# Side-chain requirements of a nanobody against a Mesotoga UPF0033 protein

The surface covered by the nanobody comprised strands, adjoining loops and part of a helix on a UPF0033 domain-containing protein from Mesotoga. All structures and binding changes described here were computational predictions, not experimental observations.

Target sequence: MKPDQLLDMRGESCPIPDIQARKTLENISPGEVLLVIVDYPLSGERIPVSIHKEGHEIIKKIADKYGDIKIYIRRRQNA

Starting nanobody: QVQLVESGGGLVQTGGSLRLSCAASGRTFSIRLMGWFRQAPGKEREFVSSILLSYGIPFYANSVKGRFTISRDNAKNTVYLQMNSLKAEDTAVYYCAAAGRRITLVSGPEEYDYWGQGTQVTVSS

Backbone model:
Amino acid sequence: MKPDQLLDMRGESCPIPDIQARKTLENISPGEVLLVIVDYPLSGERIPVSIHKEGHEIIKKIADKYGDIKIYIRRRQNA
Amino acid sequence: QVQLVESGGGLVQTGGSLRLSCAASGRTFSIRLMGWFRQAPGKEREFVSSILLSYGIPFYANSVKGRFTISRDNAKNTVYLQMNSLKAEDTAVYYCAAAGRRITLVSGPEEYDYWGQGTQVTVSS
Repeated sequence: MKPDQLLDMRGESCPIPDIQARKTLENISPGEVLLVIVDYPLSGERIPVSIHKEGHEIIKKIADKYGDIKIYIRRRQNA
Repeated sequence: QVQLVESGGGLVQTGGSLRLSCAASGRTFSIRLMGWFRQAPGKEREFVSSILLSYGIPFYANSVKGRFTISRDNAKNTVYLQMNSLKAEDTAVYYCAAAGRRITLVSGPEEYDYWGQGTQVTVSS
């Protein structure tokens, strides 16, 4: 998967990564793919829920053995 | 305290290829993202490409997708930009840039803390 934009929130805890993910998605073009990286487990669970509620697509979520969670999100189309 | 040194610029014909290198030195452990911007005369500095060093994940401006490839060699603290199918519009000074902290927009020059001196790329028609 080739993302178009990056939000690297490693070192941050809730709610900062969730807030920033929603903000960043509004500032990228419809159909663009944002890669969000977090290392706080609750952020990895909350961000997909928040993003889905706003109509964006969660393409995939990958957790690795080092505690990083990569979330690939496609910016929704405008209404 | 990070120093960035570009190399590999030059003169090339339309359709040709060049490979740029950027070597980082100093406190390189703090760098998360390295990449390239370019500036043509009379224009603003524009994003070309960057790579997230930890995972090797690349990012590209739409104008260069499919033609340019960014890569890294973390052991040498070096990134490379392979530029293929060059066009006159690619003529610019190419600057290496590096960011060490939180990244919210890879295409924003304000996200980058360190900059090289630039290397000229000239594409003749």

Residues were numbered sequentially along each chain, without an antibody scheme. Each candidate carried mutations in the nanobody and was compared with the current lead, the best design up to that point.

## 1. p.Ser54His

Ser54, in the binder's CDR2 loop, formed a hydrogen bond with target Arg10. Histidine in its place was predicted to impair binding. It only grazed target Tyr66, and the missing hydrogen bond probably contributed to the decline.

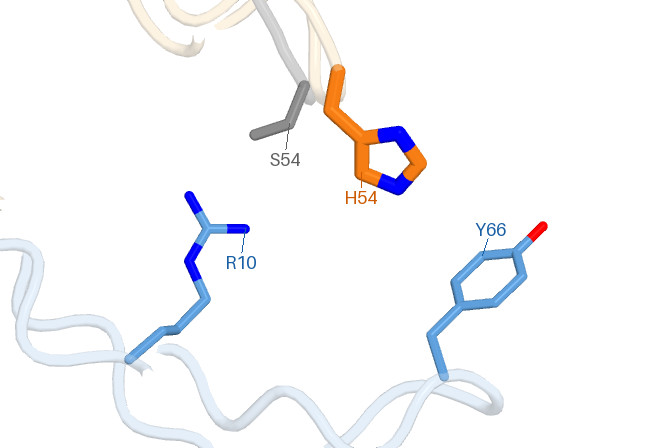
The p.Ser54His mutation, with the old side chain gray, the new one orange, and target Arg10 and Tyr66 blue. In every panel, a dashed line is a polar contact in that particular model; the text follows the consensus of the predictions, so the two can differ.

## 2. p.Ser54Tyr + p.Ile57Arg

This candidate altered both the serine bonded to target Arg10 and CDR2 Ile57, which rested against target Pro3 and Leu35. The pair was predicted to impair binding severely. No reliable binding arrangement emerged; extra bulk at 54 or a charge against the nonpolar patch could have been responsible.

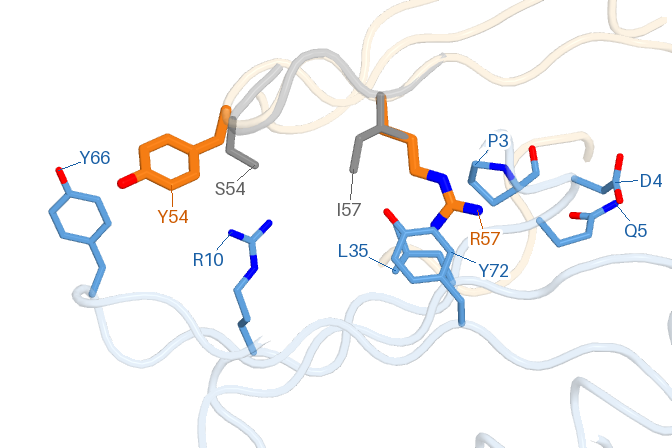
The p.Ser54Tyr + p.Ile57Arg variant laid onto the earlier pose, near target Pro3, Arg10, Leu35 and Tyr66.

## 3. p.Ser54Val

Valine replaced the serine facing target Arg10. A large impairment of binding was predicted. The new side chain, unable to form hydrogen bonds, found no stable contact, suggesting that compactness alone was insufficient here.

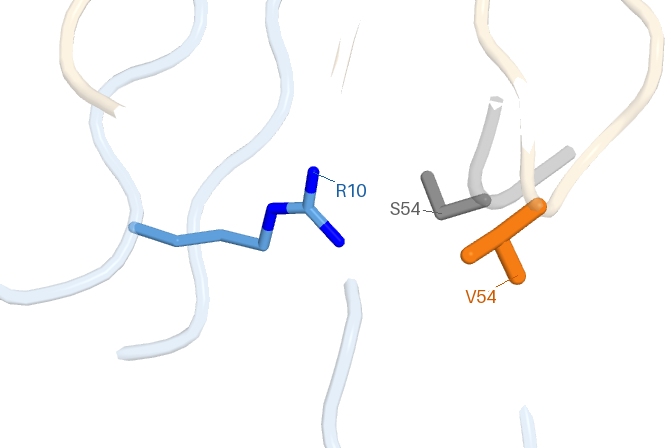
The p.Ser54Val mutation beside target Arg10.

## 4. p.Phe59Val + p.Arg102Tyr

Phe59 of CDR2 lay across target Pro3 through Leu6, while Arg102 of CDR3 leaned on target Met9. Mutating both was predicted to impair binding greatly. The nanobody could not be placed with confidence. Valine may have been too small to replace the ring, although neither mutation was tested alone.

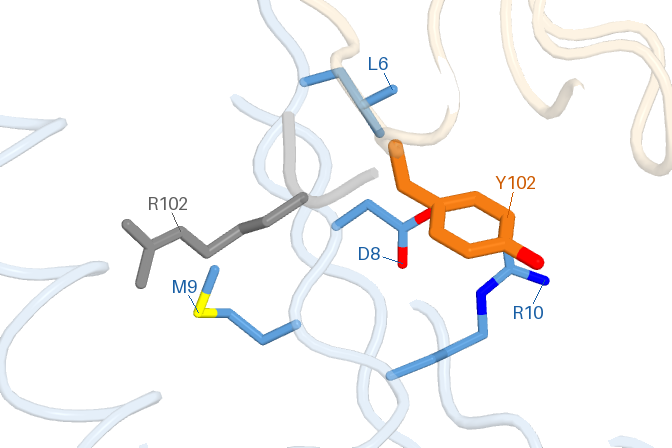
The p.Arg102Tyr mutation superimposed on the earlier pose, with target Leu6, Asp8, Met9 and Arg10.

## 5. p.Arg32Ile + p.Thr104Glu

Arg32 of CDR1 formed a salt bridge with target Asp8, and Thr104 of CDR3 touched target Leu7. Their joint replacement was predicted to impair binding sharply. The complex became uncertain, perhaps through loss of the charge pair, introduction of a carboxylate beside leucine, or both.

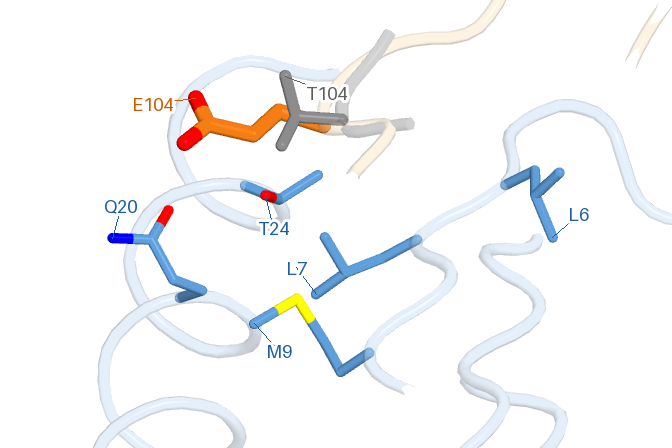
The p.Thr104Glu mutation near target Leu7, Met9, Gln20 and Thr24.

## 6. p.Tyr55Ser

Tyr55 of CDR2 hydrogen-bonded to target Asp64 and Asp68 and packed against the latter. This single mutation was predicted to impair binding severely. No dependable pose remained. Serine kept a hydroxyl but presumably lacked the reach and packing surface of the ring.

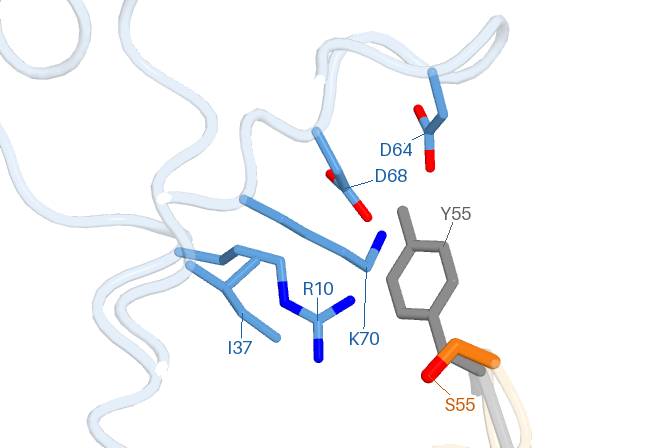
The p.Tyr55Ser mutation with target Asp64, Asp68 and Lys70.

## 7. p.Tyr55Asn + p.Thr104Lys

The tyrosine linking those target aspartates was exchanged together with the threonine on target Leu7. Binding was predicted to be greatly impaired. The binder's position was unresolved, but asparagine may have been too short, or lysine ill suited to a nonpolar neighbor.

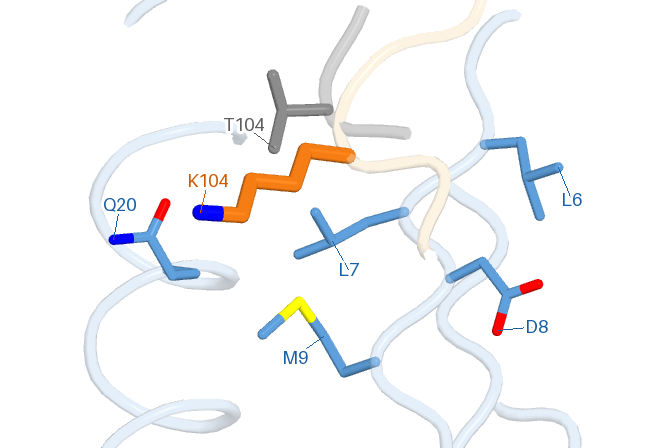
The p.Thr104Lys mutation near target Leu7, Asp8, Met9 and Gln20.

## 8. p.Ser54Asp

Aspartate took the place of the serine hydrogen-bonded to target Arg10. The mutation was predicted to improve binding, and this candidate became the current lead. Asp54 formed a salt bridge with that arginine. Charge complementarity probably outweighed a lost contact between binder Val106 and target Leu6.

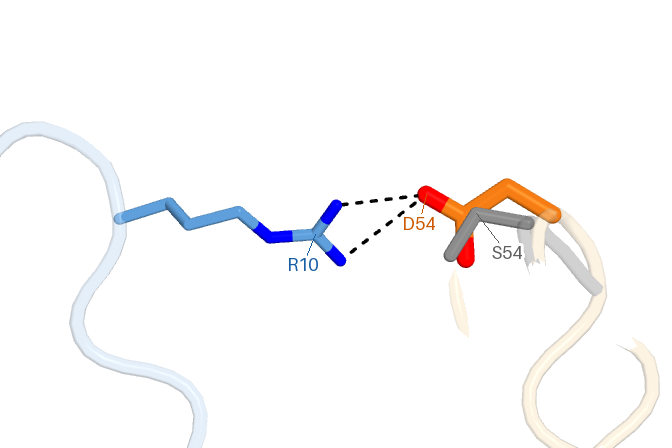
The p.Ser54Asp mutation beside target Arg10.

## 9. p.Arg102Asn + p.Glu111Gln

In the current lead, Arg102 formed a salt bridge with target Glu12, whereas Glu111, also in CDR3, had no persistent target contact. Together the mutations were predicted to improve binding, and both were retained. Asn102 merely brushed target Asp8, Met9, Arg10 and Glu12, Gln111 remained unengaged, and binder Val106 shifted from target Gln5 back to Leu6. These contacts did not readily explain the gain.

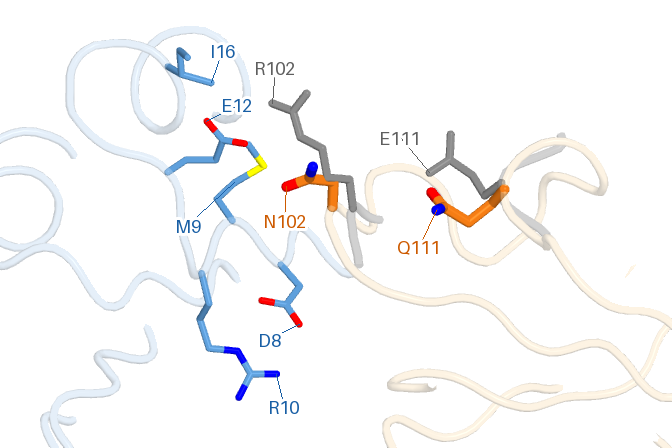
The p.Arg102Asn + p.Glu111Gln mutations with target Asp8, Met9, Arg10 and Glu12.

## 10. p.Tyr55Met + p.Asn102Gly

Tyr55 now met target Lys70 as well as both aspartates, while Asn102 lightly touched the target around Met9. This combination was predicted to impair binding. Met55 packed against target Ile37, Asp68 and Lys70 without hydrogen bonds, and Gly102 made no lasting contact. Packing may have only partly compensated for the missing hydroxyl, though glycine could also have loosened CDR3.

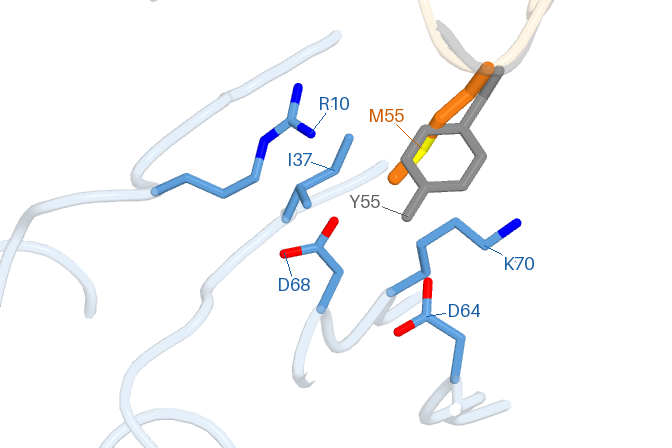
The p.Tyr55Met mutation among target Ile37, Asp64, Asp68 and Lys70.

## 11. p.Phe59His

Histidine replaced the phenyl ring spanning target Pro3, Asp4, Gln5 and Leu6. It was predicted to impair binding strongly. Only the Leu6 contact survived, although binder Pro58 gained one with target Lys2. The smaller, more polar ring apparently covered this stretch poorly.

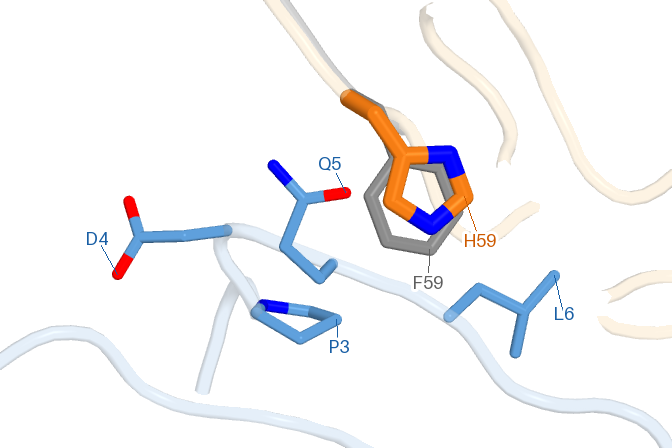
The p.Phe59His mutation alongside target Pro3, Asp4, Gln5 and Leu6.

## 12. p.Tyr55Leu + p.Leu105Ile

Tyr55 engaged target Asp64, Asp68 and Lys70, and Leu105 of CDR3 skimmed target Leu6. The prediction was for severely impaired binding. Leu55 made only glancing contacts with target Arg10, Ile37 and Lys70, while Ile105 behaved like its predecessor. Loss of the tyrosine's interactions seemed the likelier cause, but was not isolated.

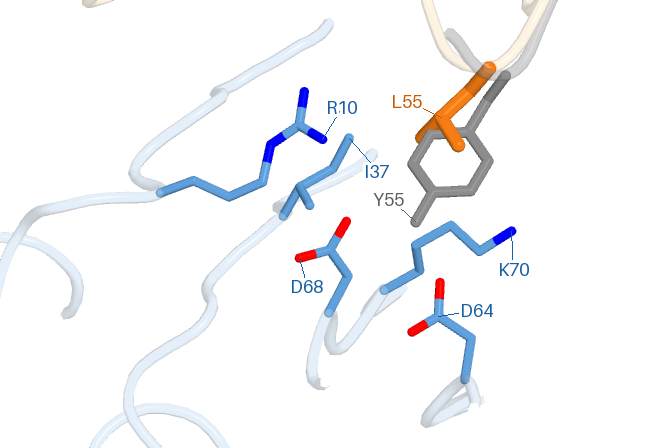
The p.Tyr55Leu mutation with target Arg10, Ile37, Asp64, Asp68 and Lys70.

## 13. p.Asp54Trp

Asp54 paired with target Arg10 while lying near the like-charged target Asp68. Tryptophan was predicted to impair binding greatly. It settled against target Tyr66, and binder Tyr55 lost its packing on target Asp68. The aromatic contact appeared to be a poor substitute for the salt bridge.

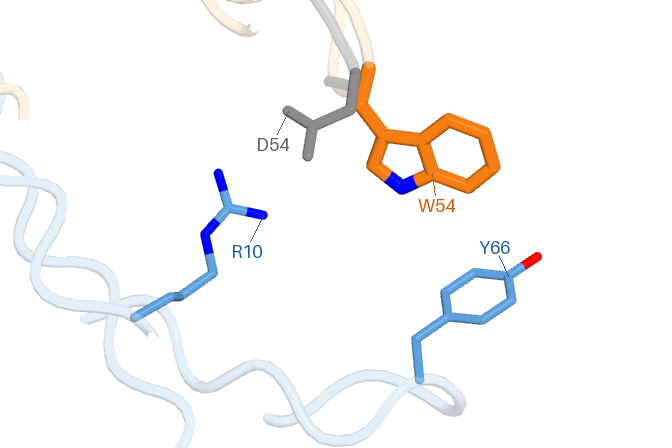
The p.Asp54Trp mutation with target Arg10 and Tyr66.

## 14. p.Leu52Ile + p.Ile103Thr

Leu52 of CDR2 and Ile103 of CDR3 both pressed on target Leu6, and Ile103 also met target Asp8 through packing and a backbone hydrogen bond. The two mutations were predicted to impair binding severely. Ile52 kept its contact, but Thr103 retained only the backbone bond. Lost hydrophobic packing may have outweighed new CDR3 contacts with target Gln5 and Glu12, although Ile52 could have contributed.

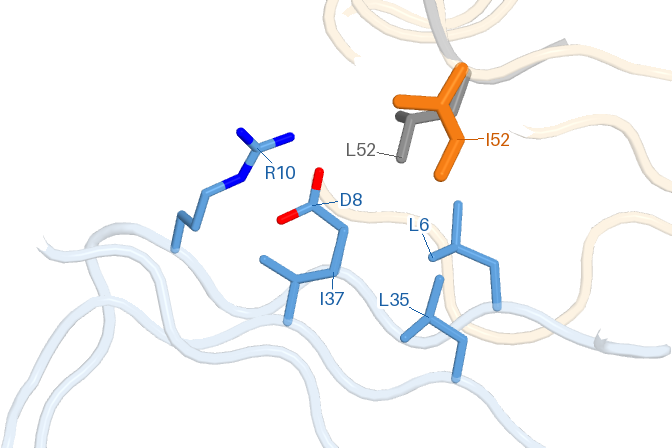
The p.Leu52Ile mutation near target Leu6, Leu35 and Ile37.

## 15. p.Leu52Asp + p.Asp54Arg

The leucine on target Leu6 became acidic, and the aspartate paired with target Arg10 became basic. Binding was predicted to be heavily impaired. Asp52 lost the leucine contact and scarcely reached target Arg10, while Arg54 bridged to target Asp68 but sat close to that arginine. Both lost packing and charge repulsion were plausible causes.

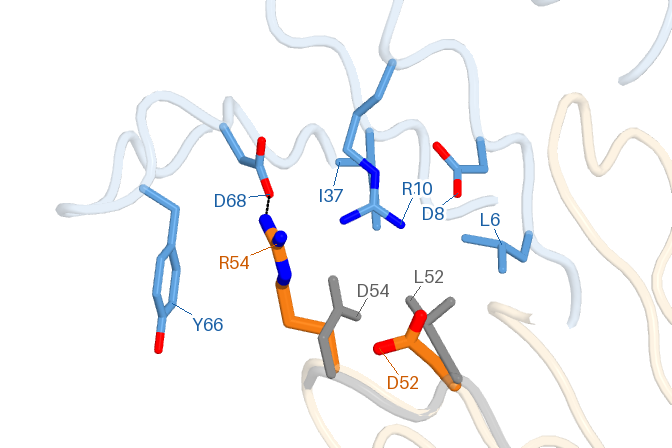
The p.Leu52Asp + p.Asp54Arg mutations with target Leu6, Arg10 and Asp68.

## 16. p.Thr104Ala + p.Ser107Asn

Within CDR3, Thr104 lay against target Leu7 and Ser107 had no regular target partner. These mutations were predicted to improve binding and were kept. Ala104 touched the target only lightly, but Asn107 hydrogen-bonded to target Gln5. Binder Leu105 gained packing on target Gln5 and Thr24 and a backbone hydrogen bond with target Leu6. The smaller alanine, the new amide or both may have seated the loop more closely.

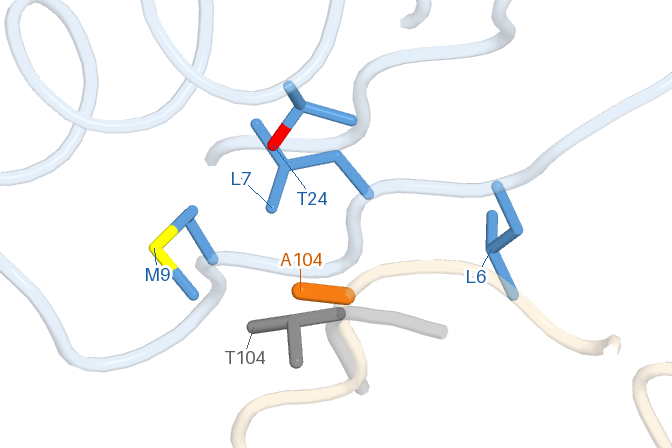
The p.Thr104Ala mutation near target Leu6, Leu7, Met9 and Thr24.

## Final design and interface preferences

The best design, candidate 16, carried p.Ser54Asp + p.Arg102Asn + p.Thr104Ala + p.Ser107Asn + p.Glu111Gln. Its interface was modelled with confidence, and the mutations together were predicted to improve binding greatly over the start.

Final nanobody: QVQLVESGGGLVQTGGSLRLSCAASGRTFSIRLMGWFRQAPGKEREFVSSILLDYGIPFYANSVKGRFTISRDNAKNTVYLQMNSLKAEDTAVYYCAAAGRNIALVNGPEQYDYWGQGTQVTVSS

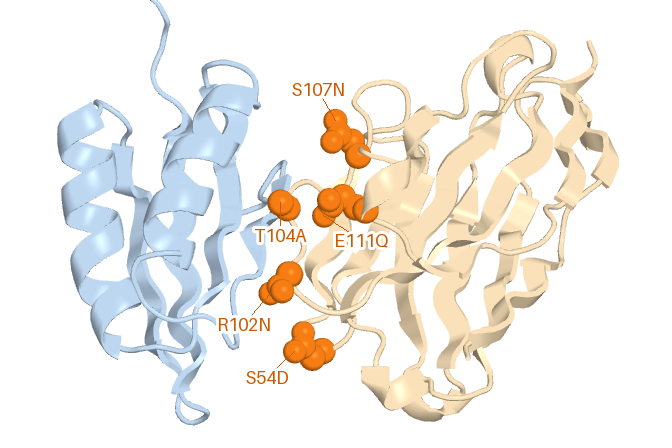
The final complex, with the target pale blue, the binder pale orange and the mutated side chains as orange spheres.

In CDR2, the predictions favored aspartate at 54 opposite target Arg10, tyrosine at 55 reaching target Asp64 and Asp68, and phenylalanine at 59 covering target Pro3 through Leu6. Single mutations supported each choice.

Paired mutations more tentatively favored keeping binder Leu52, Ile57 and Ile103 on the nonpolar patch of target Pro3, Leu6 and Leu35, and binder Arg32 opposite target Asp8. In CDR3, they favored Asn102 with Gln111 and Ala104 with Asn107, in a loop whose backbone bonded to target Leu6 and Asp8.

The predictions disfavored aromatic or nonpolar residues at binder position 54, side chains lacking tyrosine's reach or hydroxyl at 55, and smaller residues at 59. Arginine at 54, threonine at 103 and charges at 52, 57 or 104 also warranted caution, though each appeared only alongside another mutation.